Interviewer: How does an antibody grip a site where greasy side chains sit among charged ones, and glycines offer little but backbone? That is the problem on this DUF2505 family protein from Actinomycetes, and the binder is an antibody Fv.

The target sequence: MPQFTVQLNVNGPASAVWALLTDDAFLEDLYRNRLQYVQWSVTARRTAPEGDLIREVALIPPMNAPAPVRKLLGSGFRETEESRFDPQQLTWTWRRIPSTMADKITEEGRVRVEEAADGSSRLIAETTIECKVFGVGGLMESTAEKHSRHDWETLGEALGQRLAEGTS

The starting design: VH: EVQLVESGGDLVKPGGSLKLSCAASRFTFDDYDMSWVRQTPDKRLEWVATIRSKGSNKYYPDSVKGRFTISRDNAKNTLYLQMSSLRSEDTAMYYCARWKDGFFDYWGQGTSVTVSS VL: DVVMTQTPLSLPVSLGDQASISCRSSQSLDEGGGPNFLHWYLQKPGQSPKVLMYKPSNPASGVSDRFSGSGSGTDFTLKISRVEAEDLGVYFCSQFSFESLTFGAGTKLELK

A model of the two together, with the target as the first chain:
Amino acid sequence: MPQFTVQLNVNGPASAVWALLTDDAFLEDLYRNRLQYVQWSVTARRTAPEGDLIREVALIPPMNAPAPVRKLLGSGFRETEESRFDPQQLTWTWRRIPSTMADKITEEGRVRVEEAADGSSRLIAETTIECKVFGVGGLMESTAEKHSRHDWETLGEALGQRLAEGTS
Amino acid sequence: EVQLVESGGDLVKPGGSLKLSCAASRFTFDDYDMSWVRQTPDKRLEWVATIRSKGSNKYYPDSVKGRFTISRDNAKNTLYLQMSSLRSEDTAMYYCARWKDGFFDYWGQGTSVTVSS
Amino acid sequence: DVVMTQTPLSLPVSLGDQASISCRSSQSLDEGGGPNFLHWYLQKPGQSPKVLMYKPSNPASGVSDRFSGSGSGTDFTLKISRVEAEDLGVYFCSQFSFESLTFGAGTKLELK
Repeated sequence: MPQFTVQLNVNGPASAVWALLTDDAFLEDLYRNRLQYVQWSVTARRTAPEGDLIREVALIPPMNAPAPVRKLLGSGFRETEESRFDPQQLTWTWRRIPSTMADKITEEGRVRVEEAADGSSRLIAETTIECKVFGVGGLMESTAEKHSRHDWETLGEALGQRLAEGTS
Repeated sequence: EVQLVESGGDLVKPGGSLKLSCAASRFTFDDYDMSWVRQTPDKRLEWVATIRSKGSNKYYPDSVKGRFTISRDNAKNTLYLQMSSLRSEDTAMYYCARWKDGFFDYWGQGTSVTVSS
Repeated sequence: DVVMTQTPLSLPVSLGDQASISCRSSQSLDEGGGPNFLHWYLQKPGQSPKVLMYKPSNPASGVSDRFSGSGSGTDFTLKISRVEAEDLGVYFCSQFSFESLTFGAGTKLELK
């Protein structure tokens, strides 16, 4: 099954978490400086008539992958992320479109935030990663899941640090 | 020390069906993609099917696509090949093989399939 | 579809001879960088195939240092420095190129 879930505990209310998750400057700092992305650049941002935030990002991740996966993706690998925040349902959905093999690679997800009884929040990220490529697609999927989990965990740390700064 | 044991090979008429099995032991079966490879009477080798370690995707050459189905039962450490619409050109020794990043690192002893009128 | 051409198809030898087997692909196996997915198998009489060399130059576990594999792109060679009786059988090359997995027709190494 190519879907997995990451749950992150963050010490702050859901509204504060969403303010950071929709803050392009916060995310750019995370991806460029903490996650070592070669590129993370917002290329489009607009509000749809129904109020949803629609954003596109050009990104080049660090290529920390086994040799077969690097050979599959190539040295020029990059992605475009399309995402949508629904302010009525309080959900963030996203999809990444790779520069190569877009018909065989699916990378997409959904984020929601729940407040816990102690006033903290739980960010729930559901991610789908599927690579239909013969032979090494499974290795690509497991490599991408490992990196995705690391990226989400780092996001959780960054959220906690920023929220602590804001309340002190 | 990896052990792969095929079974289910038989004589069948054209248009018939047959299901092959491969019992795997002495390795963590659900960590590995698994394949079937056949050797025809002229001794040529032909890849037949590959299935991912968790069963999520299956791959076939055009020569068998639509007629053969690879499957696995990870609880039983068993790989299967369901063959249908069999033809004389499917006559071969069928090997179960473990896939490793582009090659087959372990092979079973094979099970013989003959398709003849 | 990538076609693998082996030469010779039959290689008669005496024990102690040096032997050389060629494998040529119809398309380059260098695409994307990294190792070429070109591999060698030996099928001894009455046995199933067994991996011998992978990513052309890497010996499988237990393979004698008398075997060496080389090549890149379209042209690959397997060499045996001193043939022993246990080396007799059929040698197959194979390639994997993400869309295709194919074998050569085999080279039979046999006594004169």

Designer: The site joins a loop, Lys132 to Gly135, with helical stretches around Lys71 and Val136. At the start, both antibody chains surround the target's Phe134, while the first light-chain loop, CDR-L1, meets its Lys71. Numbering is sequential along each chain, and residues given without a chain name are the target's. All structures and outcomes here are computed from models of the interface, not measured.

Interviewer: Would light-chain Phe98→Tyr be expected to raise or lower binding?

Designer: Lower it sharply, most likely. The original CDR-L3 ring lies against Lys71, Leu72, Val133 and Val136, and the variant cannot be placed reliably. A hydroxyl may be unwelcome in such greasy surroundings.

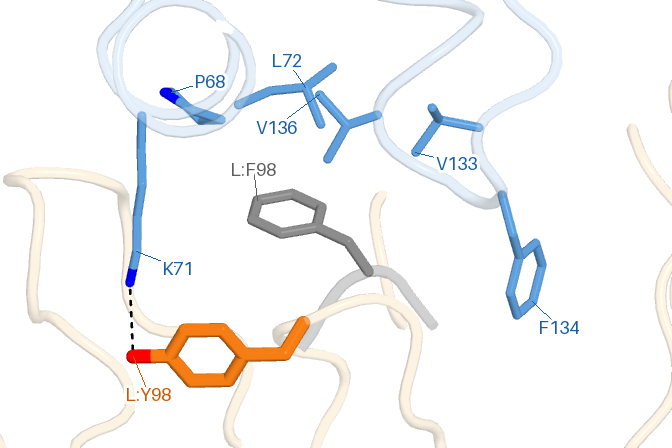
Light-chain Phe98→Tyr near Lys71, Leu72, Val133 and Val136, with the old side chain gray, the new one orange and the target blue. In every panel, a dashed line is a polar contact in that particular model; the text follows the consensus of the predictions, so the two can differ.

Interviewer: Is heavy-chain Arg52→Lys worth keeping?

Designer: No, predicted binding falls steeply, and the pose becomes uncertain. In CDR-H2, the arginine hydrogen-bonds to the backbone of Cys131 and Val133, rests on Gly137 and Gly138, and forms a salt bridge with Glu141. Lysine keeps the charge but presumably cannot replace the broad, flat guanidinium group.

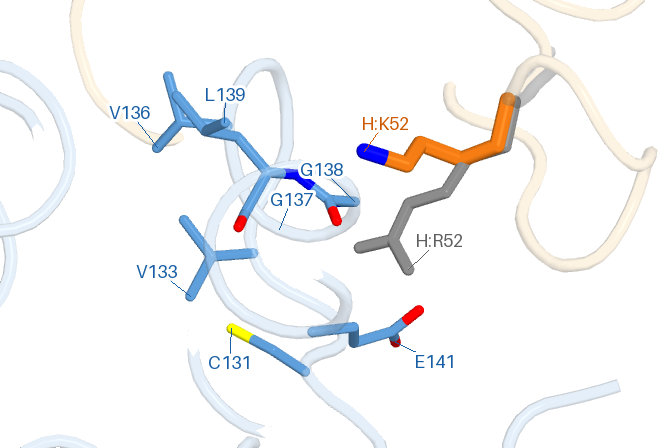
Heavy-chain Arg52→Lys, laid onto the earlier pose, near Cys131, Val133 and Glu141.

Interviewer: Is light-chain Gly33→Trp a gain, a loss or neutral?

Designer: Neutral in the prediction, so it is not kept. Tryptophan trades the glycine's backbone hydrogen bond with Lys71 for contact with Leu72 and Val136. Other CDR-L1 bonds to Lys71 reshuffle, heavy-chain Asn57 gains a bond to Glu130, and heavy-chain Trp99 loses one to Gly135. The exchanges seem to cancel.

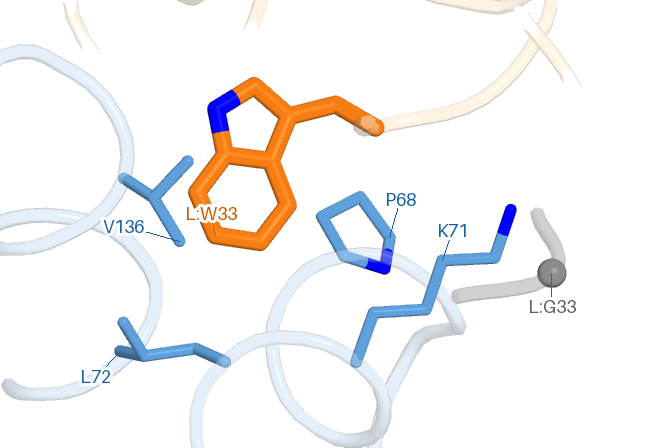
Light-chain Gly33→Trp, with the old binder laid onto the new pose, near Lys71, Leu72 and Val136.

Interviewer: Would heavy-chain Trp99→Asn + light-chain Phe98→Leu help or hurt?

Designer: Hurt badly, according to the model, which finds no dependable pose. The CDR-H3 tryptophan covers Gly135 and bonds to its backbone, while the phenylalanine fills the patch by Leu72 and Val136. Shrinking both probably costs too much surface, though the blame cannot be divided.

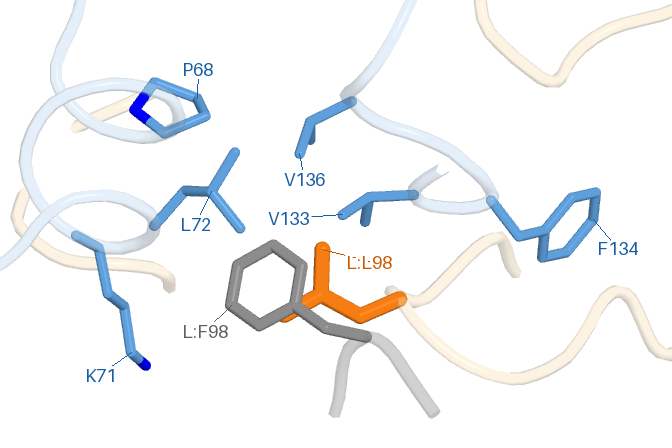
Light-chain Phe98→Leu near Lys71, Leu72, Val133 and Val136.

Interviewer: Which way would light-chain Pro35→Val move binding?

Designer: Far down, most likely, with no trustworthy placement. This CDR-L1 proline bonds to Lys71 through its backbone, which valine could also do, so the contacts do not explain the drop.

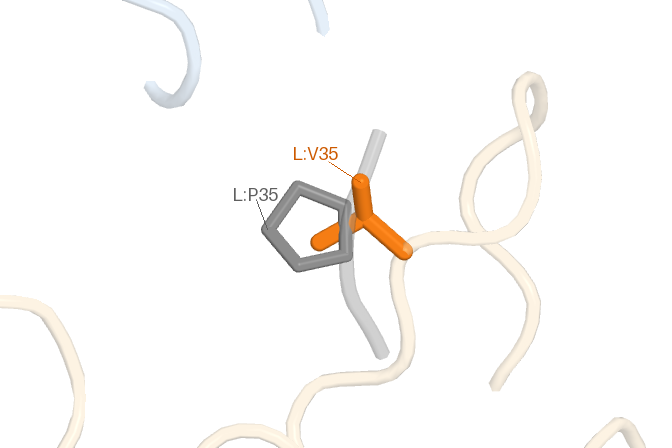
Light-chain Pro35→Val, laid onto the earlier pose, with no target residue close enough to draw.

Interviewer: Would light-chain Phe96→Tyr be worth adopting?

Designer: Yes, predicted binding improves greatly, making this the best design so far. The old CDR-L3 ring touches Phe134 and Gly135. Tyrosine stays against Phe134 and adds hydrogen bonds to the backbone of Phe134 and Val136. Its hydroxyl apparently finds ready partners, outweighing the loss of heavy-chain Trp99's bond to Gly135.

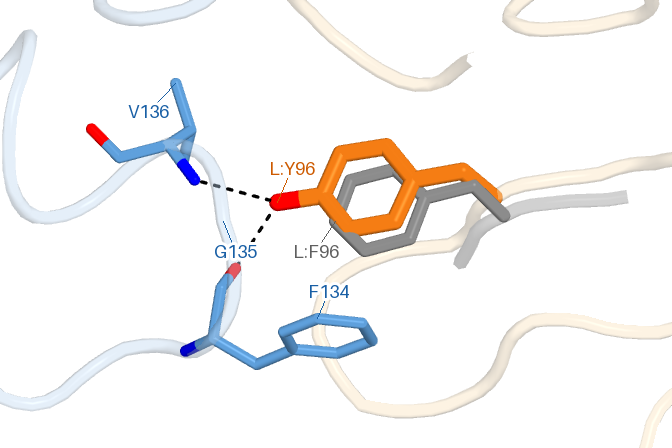
Light-chain Phe96→Tyr beside Phe134, Gly135 and Val136.

Interviewer: Building on that, how would you label light-chain Glu31→Asp?

Designer: Neutral, as computed, and it is left out. The glutamate's backbone bonds to Lys71, whereas the shorter aspartate only grazes that residue. This particular bond appears dispensable.

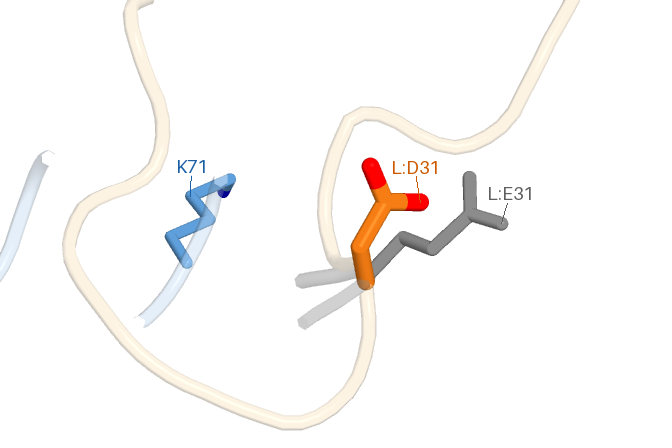
Light-chain Glu31→Asp near Lys71.

Interviewer: Does heavy-chain Asn57→Asp + light-chain Gly33→Asn help or hurt?

Designer: It is predicted to hurt. The heavy-chain asparagine skims Glu130 and Lys132, and aspartate skims only Lys132. The light-chain change gives up a backbone bond to Lys71 for faint contact with Ala67, Arg70 and Lys71. That loss, or repulsion from Glu130, could be responsible.

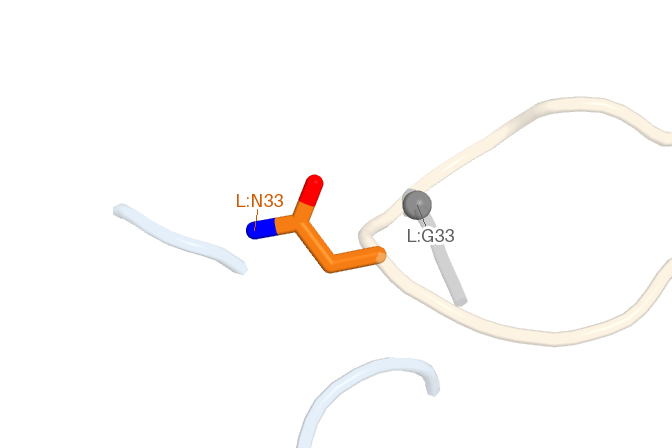
Light-chain Gly33→Asn, with no target residue near enough to show.

Interviewer: Should light-chain Asp30→Glu + light-chain Phe98→Tyr raise or lower binding?

Designer: Lower it, most likely. The glutamate loses the aspartate's weak touch on Lys71. The tyrosine keeps the old ring's contacts and bonds to the Pro68 backbone, but light-chain Phe37 comes away from Lys71. The effects cannot be separated, though both candidates with this tyrosine fare poorly.

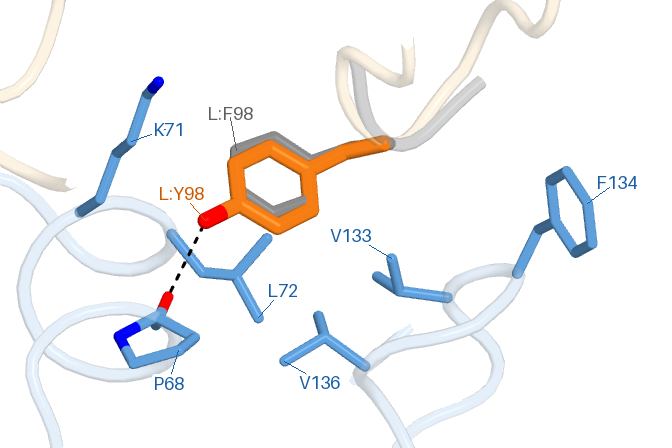
Light-chain Phe98→Tyr near Pro68, Lys71, Leu72, Val133 and Val136.

Interviewer: Does heavy-chain Gly102→Phe earn a place?

Designer: Yes, modelled binding improves, and it joins the best design so far. The CDR-H3 glycine makes no lasting contact, but phenylalanine reaches Pro68 and Val136, and light-chain Tyr96 settles against Gly135. The ring seems to cover hydrophobic surface that was going unused.

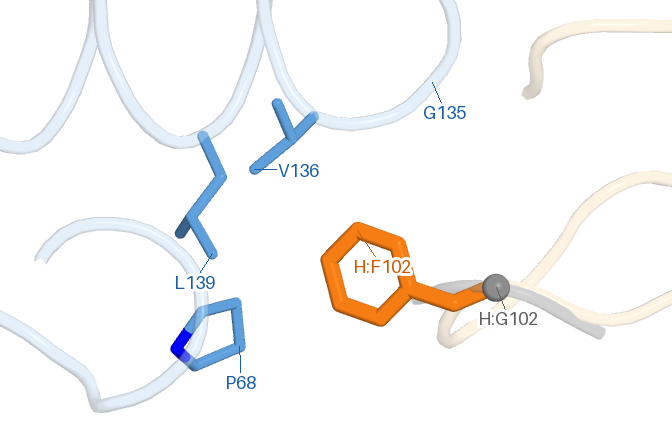
Heavy-chain Gly102→Phe among Pro68, Gly135, Val136 and Leu139.

Interviewer: Gain, loss or neutral for heavy-chain Asn57→Tyr + light-chain Phe37→Tyr?

Designer: Neutral by prediction, so neither stays. The heavy-chain tyrosine turns marginal contacts into a hydrogen bond with Glu130 and packing against Lys132. The light-chain ring still meets Pro68 and Lys71, and heavy-chain Trp99 regains its Gly135 bond. The contacts leave the lack of benefit unexplained.

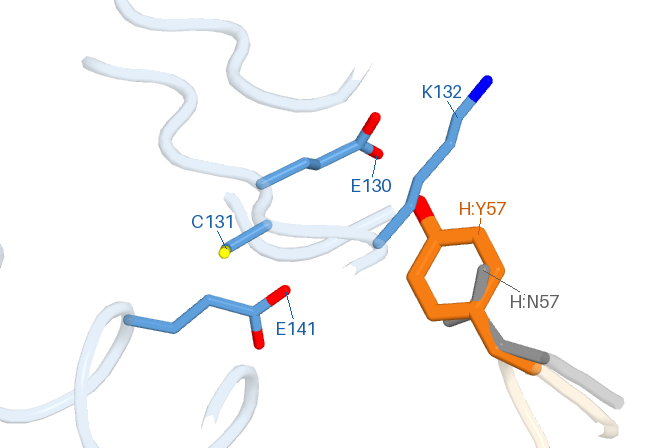
Heavy-chain Asn57→Tyr near Glu130 and Lys132.

Interviewer: Would light-chain Pro35→Ile help or hurt?

Designer: Neither, really, in the model, so proline remains. Isoleucine keeps the proline's contact with Ala67 and its backbone bond to Lys71, and also touches Pro68. Proline is evidently not essential in this design, which makes the earlier valine result hard to generalize.

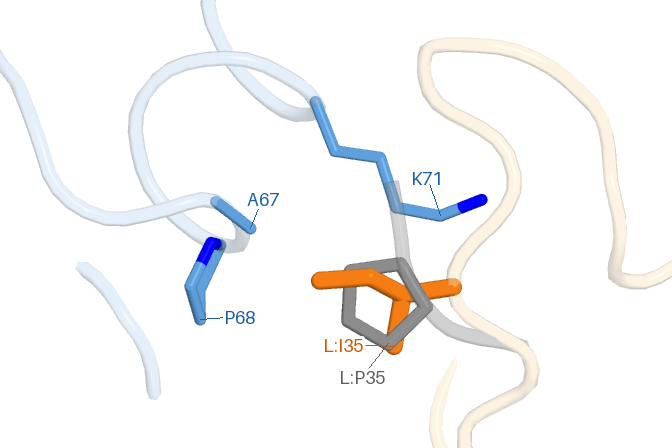
Light-chain Pro35→Ile beside Ala67, Pro68 and Lys71.

Interviewer: Would you expect light-chain Gly33→Glu + light-chain Leu101→Tyr to raise or lower binding?

Designer: Raise it, most likely, and both enter the best design so far. Glutamate swaps the glycine's backbone bond with Lys71 for a salt bridge to Arg70. The CDR-L3 tyrosine lies against Phe134, as leucine did. Heavy-chain Trp99 recovers its Gly135 bond and light-chain Phe98 gains contact with Val133, while heavy-chain Arg52 loses its Val133 bond. Charge pairing and aromatic packing are both plausible contributors, but neither change is tested alone.

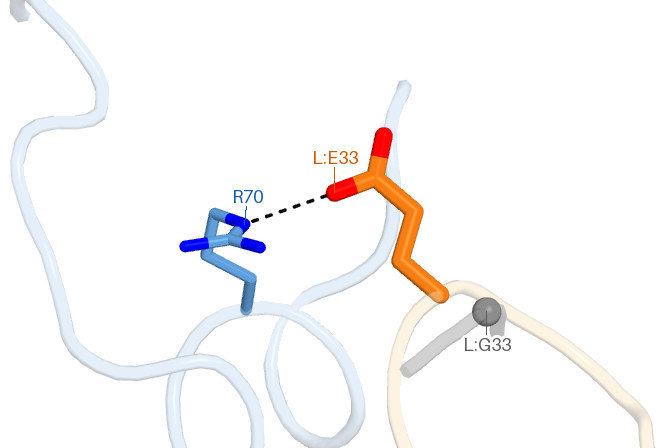
Light-chain Gly33→Glu beside Arg70.

Interviewer: Is light-chain Phe37→Arg one to keep?

Designer: No, predicted binding declines. The CDR-L1 ring rests against Pro68 and Lys71, whereas arginine holds no steady contact, and light-chain Leu29 and Pro35 lose their backbone bonds to Lys71. A positive charge probably sits poorly by that lysine, and the ring may help position the loop.

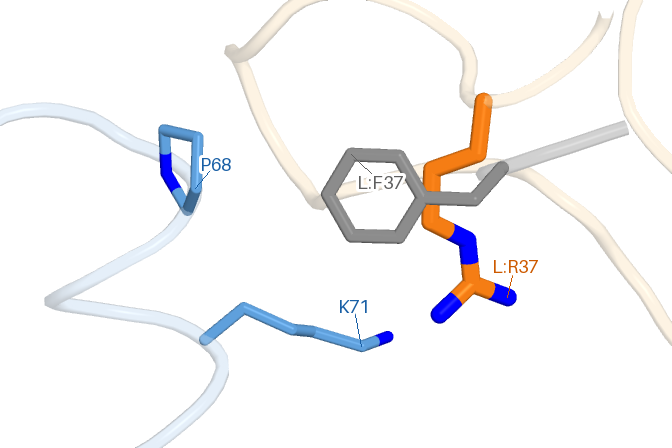
Light-chain Phe37→Arg near Pro68 and Lys71.

Interviewer: What label goes on heavy-chain Asp33→Gly + light-chain Ser100→Ala?

Designer: A large predicted loss, with no credible pose. The CDR-H1 aspartate only brushes Gly135, and the CDR-L3 serine only brushes Phe134. Such slight contacts do not account for it, though either residue might support the antibody's own loops.

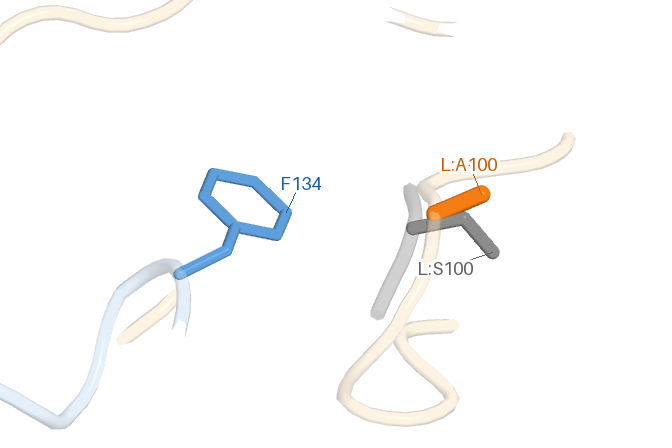
Light-chain Ser100→Ala, laid onto the earlier pose, near Phe134.

Interviewer: In the present design, does light-chain Glu31→Asp help or hurt?

Designer: Neither, the model suggests, so glutamate stays. Aspartate replaces the backbone bond to Lys71 with packing and a salt bridge, and light-chain Glu33 also engages that lysine. An exposed charge pair may barely repay the cost of shedding water.

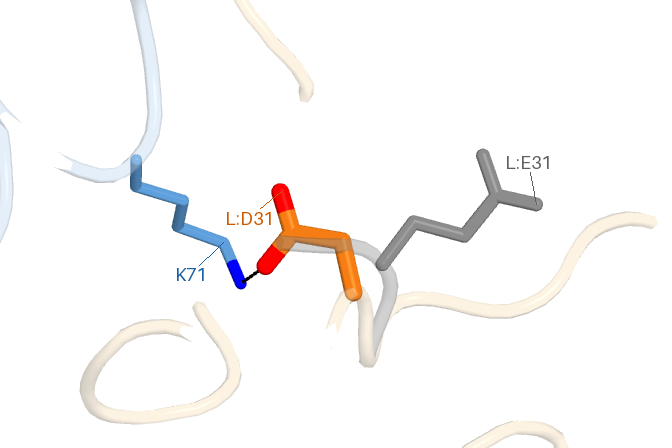
Light-chain Glu31→Asp beside Lys71.

Interviewer: Would heavy-chain Asp33→Tyr send binding up or down?

Designer: Down, most likely, so it is dropped. Where aspartate hardly meets Gly135, tyrosine lies against it and bonds to the Gly138 backbone. But heavy-chain Trp99 loses its Gly135 bond, and light-chain Glu31 its Lys71 bond. The ring may disturb the existing fit, or the aspartate may have a supporting role.

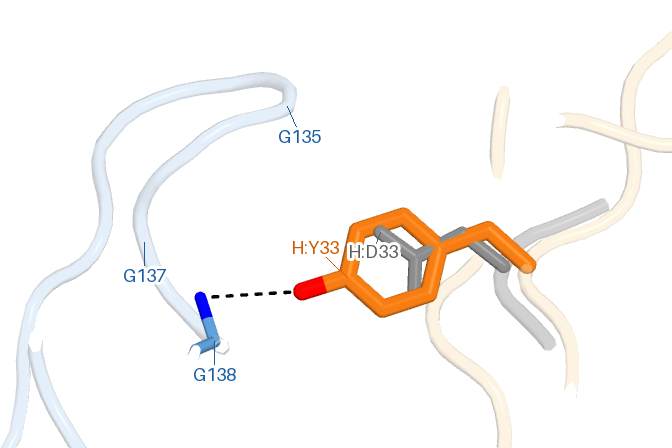
Heavy-chain Asp33→Tyr near Gly135, Gly137 and Gly138.

Interviewer: Which design comes out best overall?

Designer: The one with heavy-chain Gly102→Phe + light-chain Gly33→Glu + light-chain Phe96→Tyr + light-chain Leu101→Tyr. It is predicted to bind far better than the start, with a confidently modelled interface.

Its sequence: VH: EVQLVESGGDLVKPGGSLKLSCAASRFTFDDYDMSWVRQTPDKRLEWVATIRSKGSNKYYPDSVKGRFTISRDNAKNTLYLQMSSLRSEDTAMYYCARWKDFFFDYWGQGTSVTVSS VL: DVVMTQTPLSLPVSLGDQASISCRSSQSLDEGEGPNFLHWYLQKPGQSPKVLMYKPSNPASGVSDRFSGSGSGTDFTLKISRVEAEDLGVYFCSQYSFESYTFGAGTKLELK

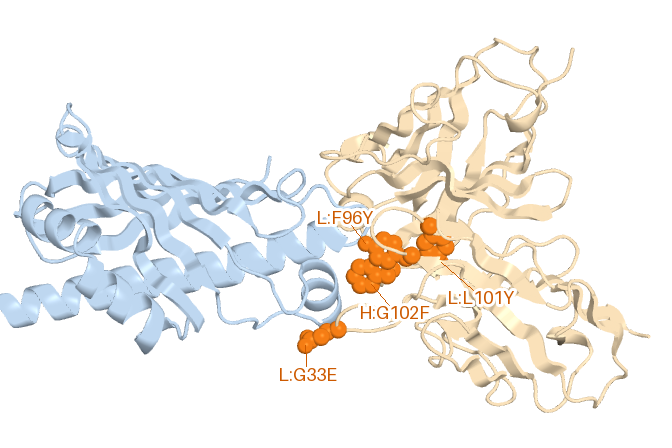
The whole final complex, with the target pale blue, the binder pale orange and side chains that differ from the start as orange spheres.

Interviewer: So what does this target want from a binder?

Designer: The predictions favor an aromatic enclosure around Phe134 and Gly135, built from heavy-chain Trp47, Tyr59 and Trp99 and light-chain Tyr96 and Tyr101, with heavy-chain Thr50 alongside. Light-chain position 96 does better with a hydroxyl that can reach the target's backbone. The hydrophobic surface around Val136 suits plain phenylalanine, at light-chain 98 toward Leu72 and at heavy-chain 102 toward Pro68 and Leu139.

Around that core, they favor arginine at heavy-chain 52 for Glu141 and the nearby backbone, a ring at light-chain 37, and CDR-L1 backbone bonds to Lys71. Glutamate at light-chain 33 pairs with Arg70, though its benefit is seen only together with light-chain Tyr101.

They argue against lysine at heavy-chain 52, tyrosine at light-chain 98, arginine at light-chain 37, and shrinking heavy-chain Trp99 and light-chain Phe98 together. Replacing heavy-chain Asp33 or putting valine at light-chain 35 also looks risky. Extra contacts at the rim often leave predicted binding unchanged, so a new bond has to be weighed against whatever it displaces.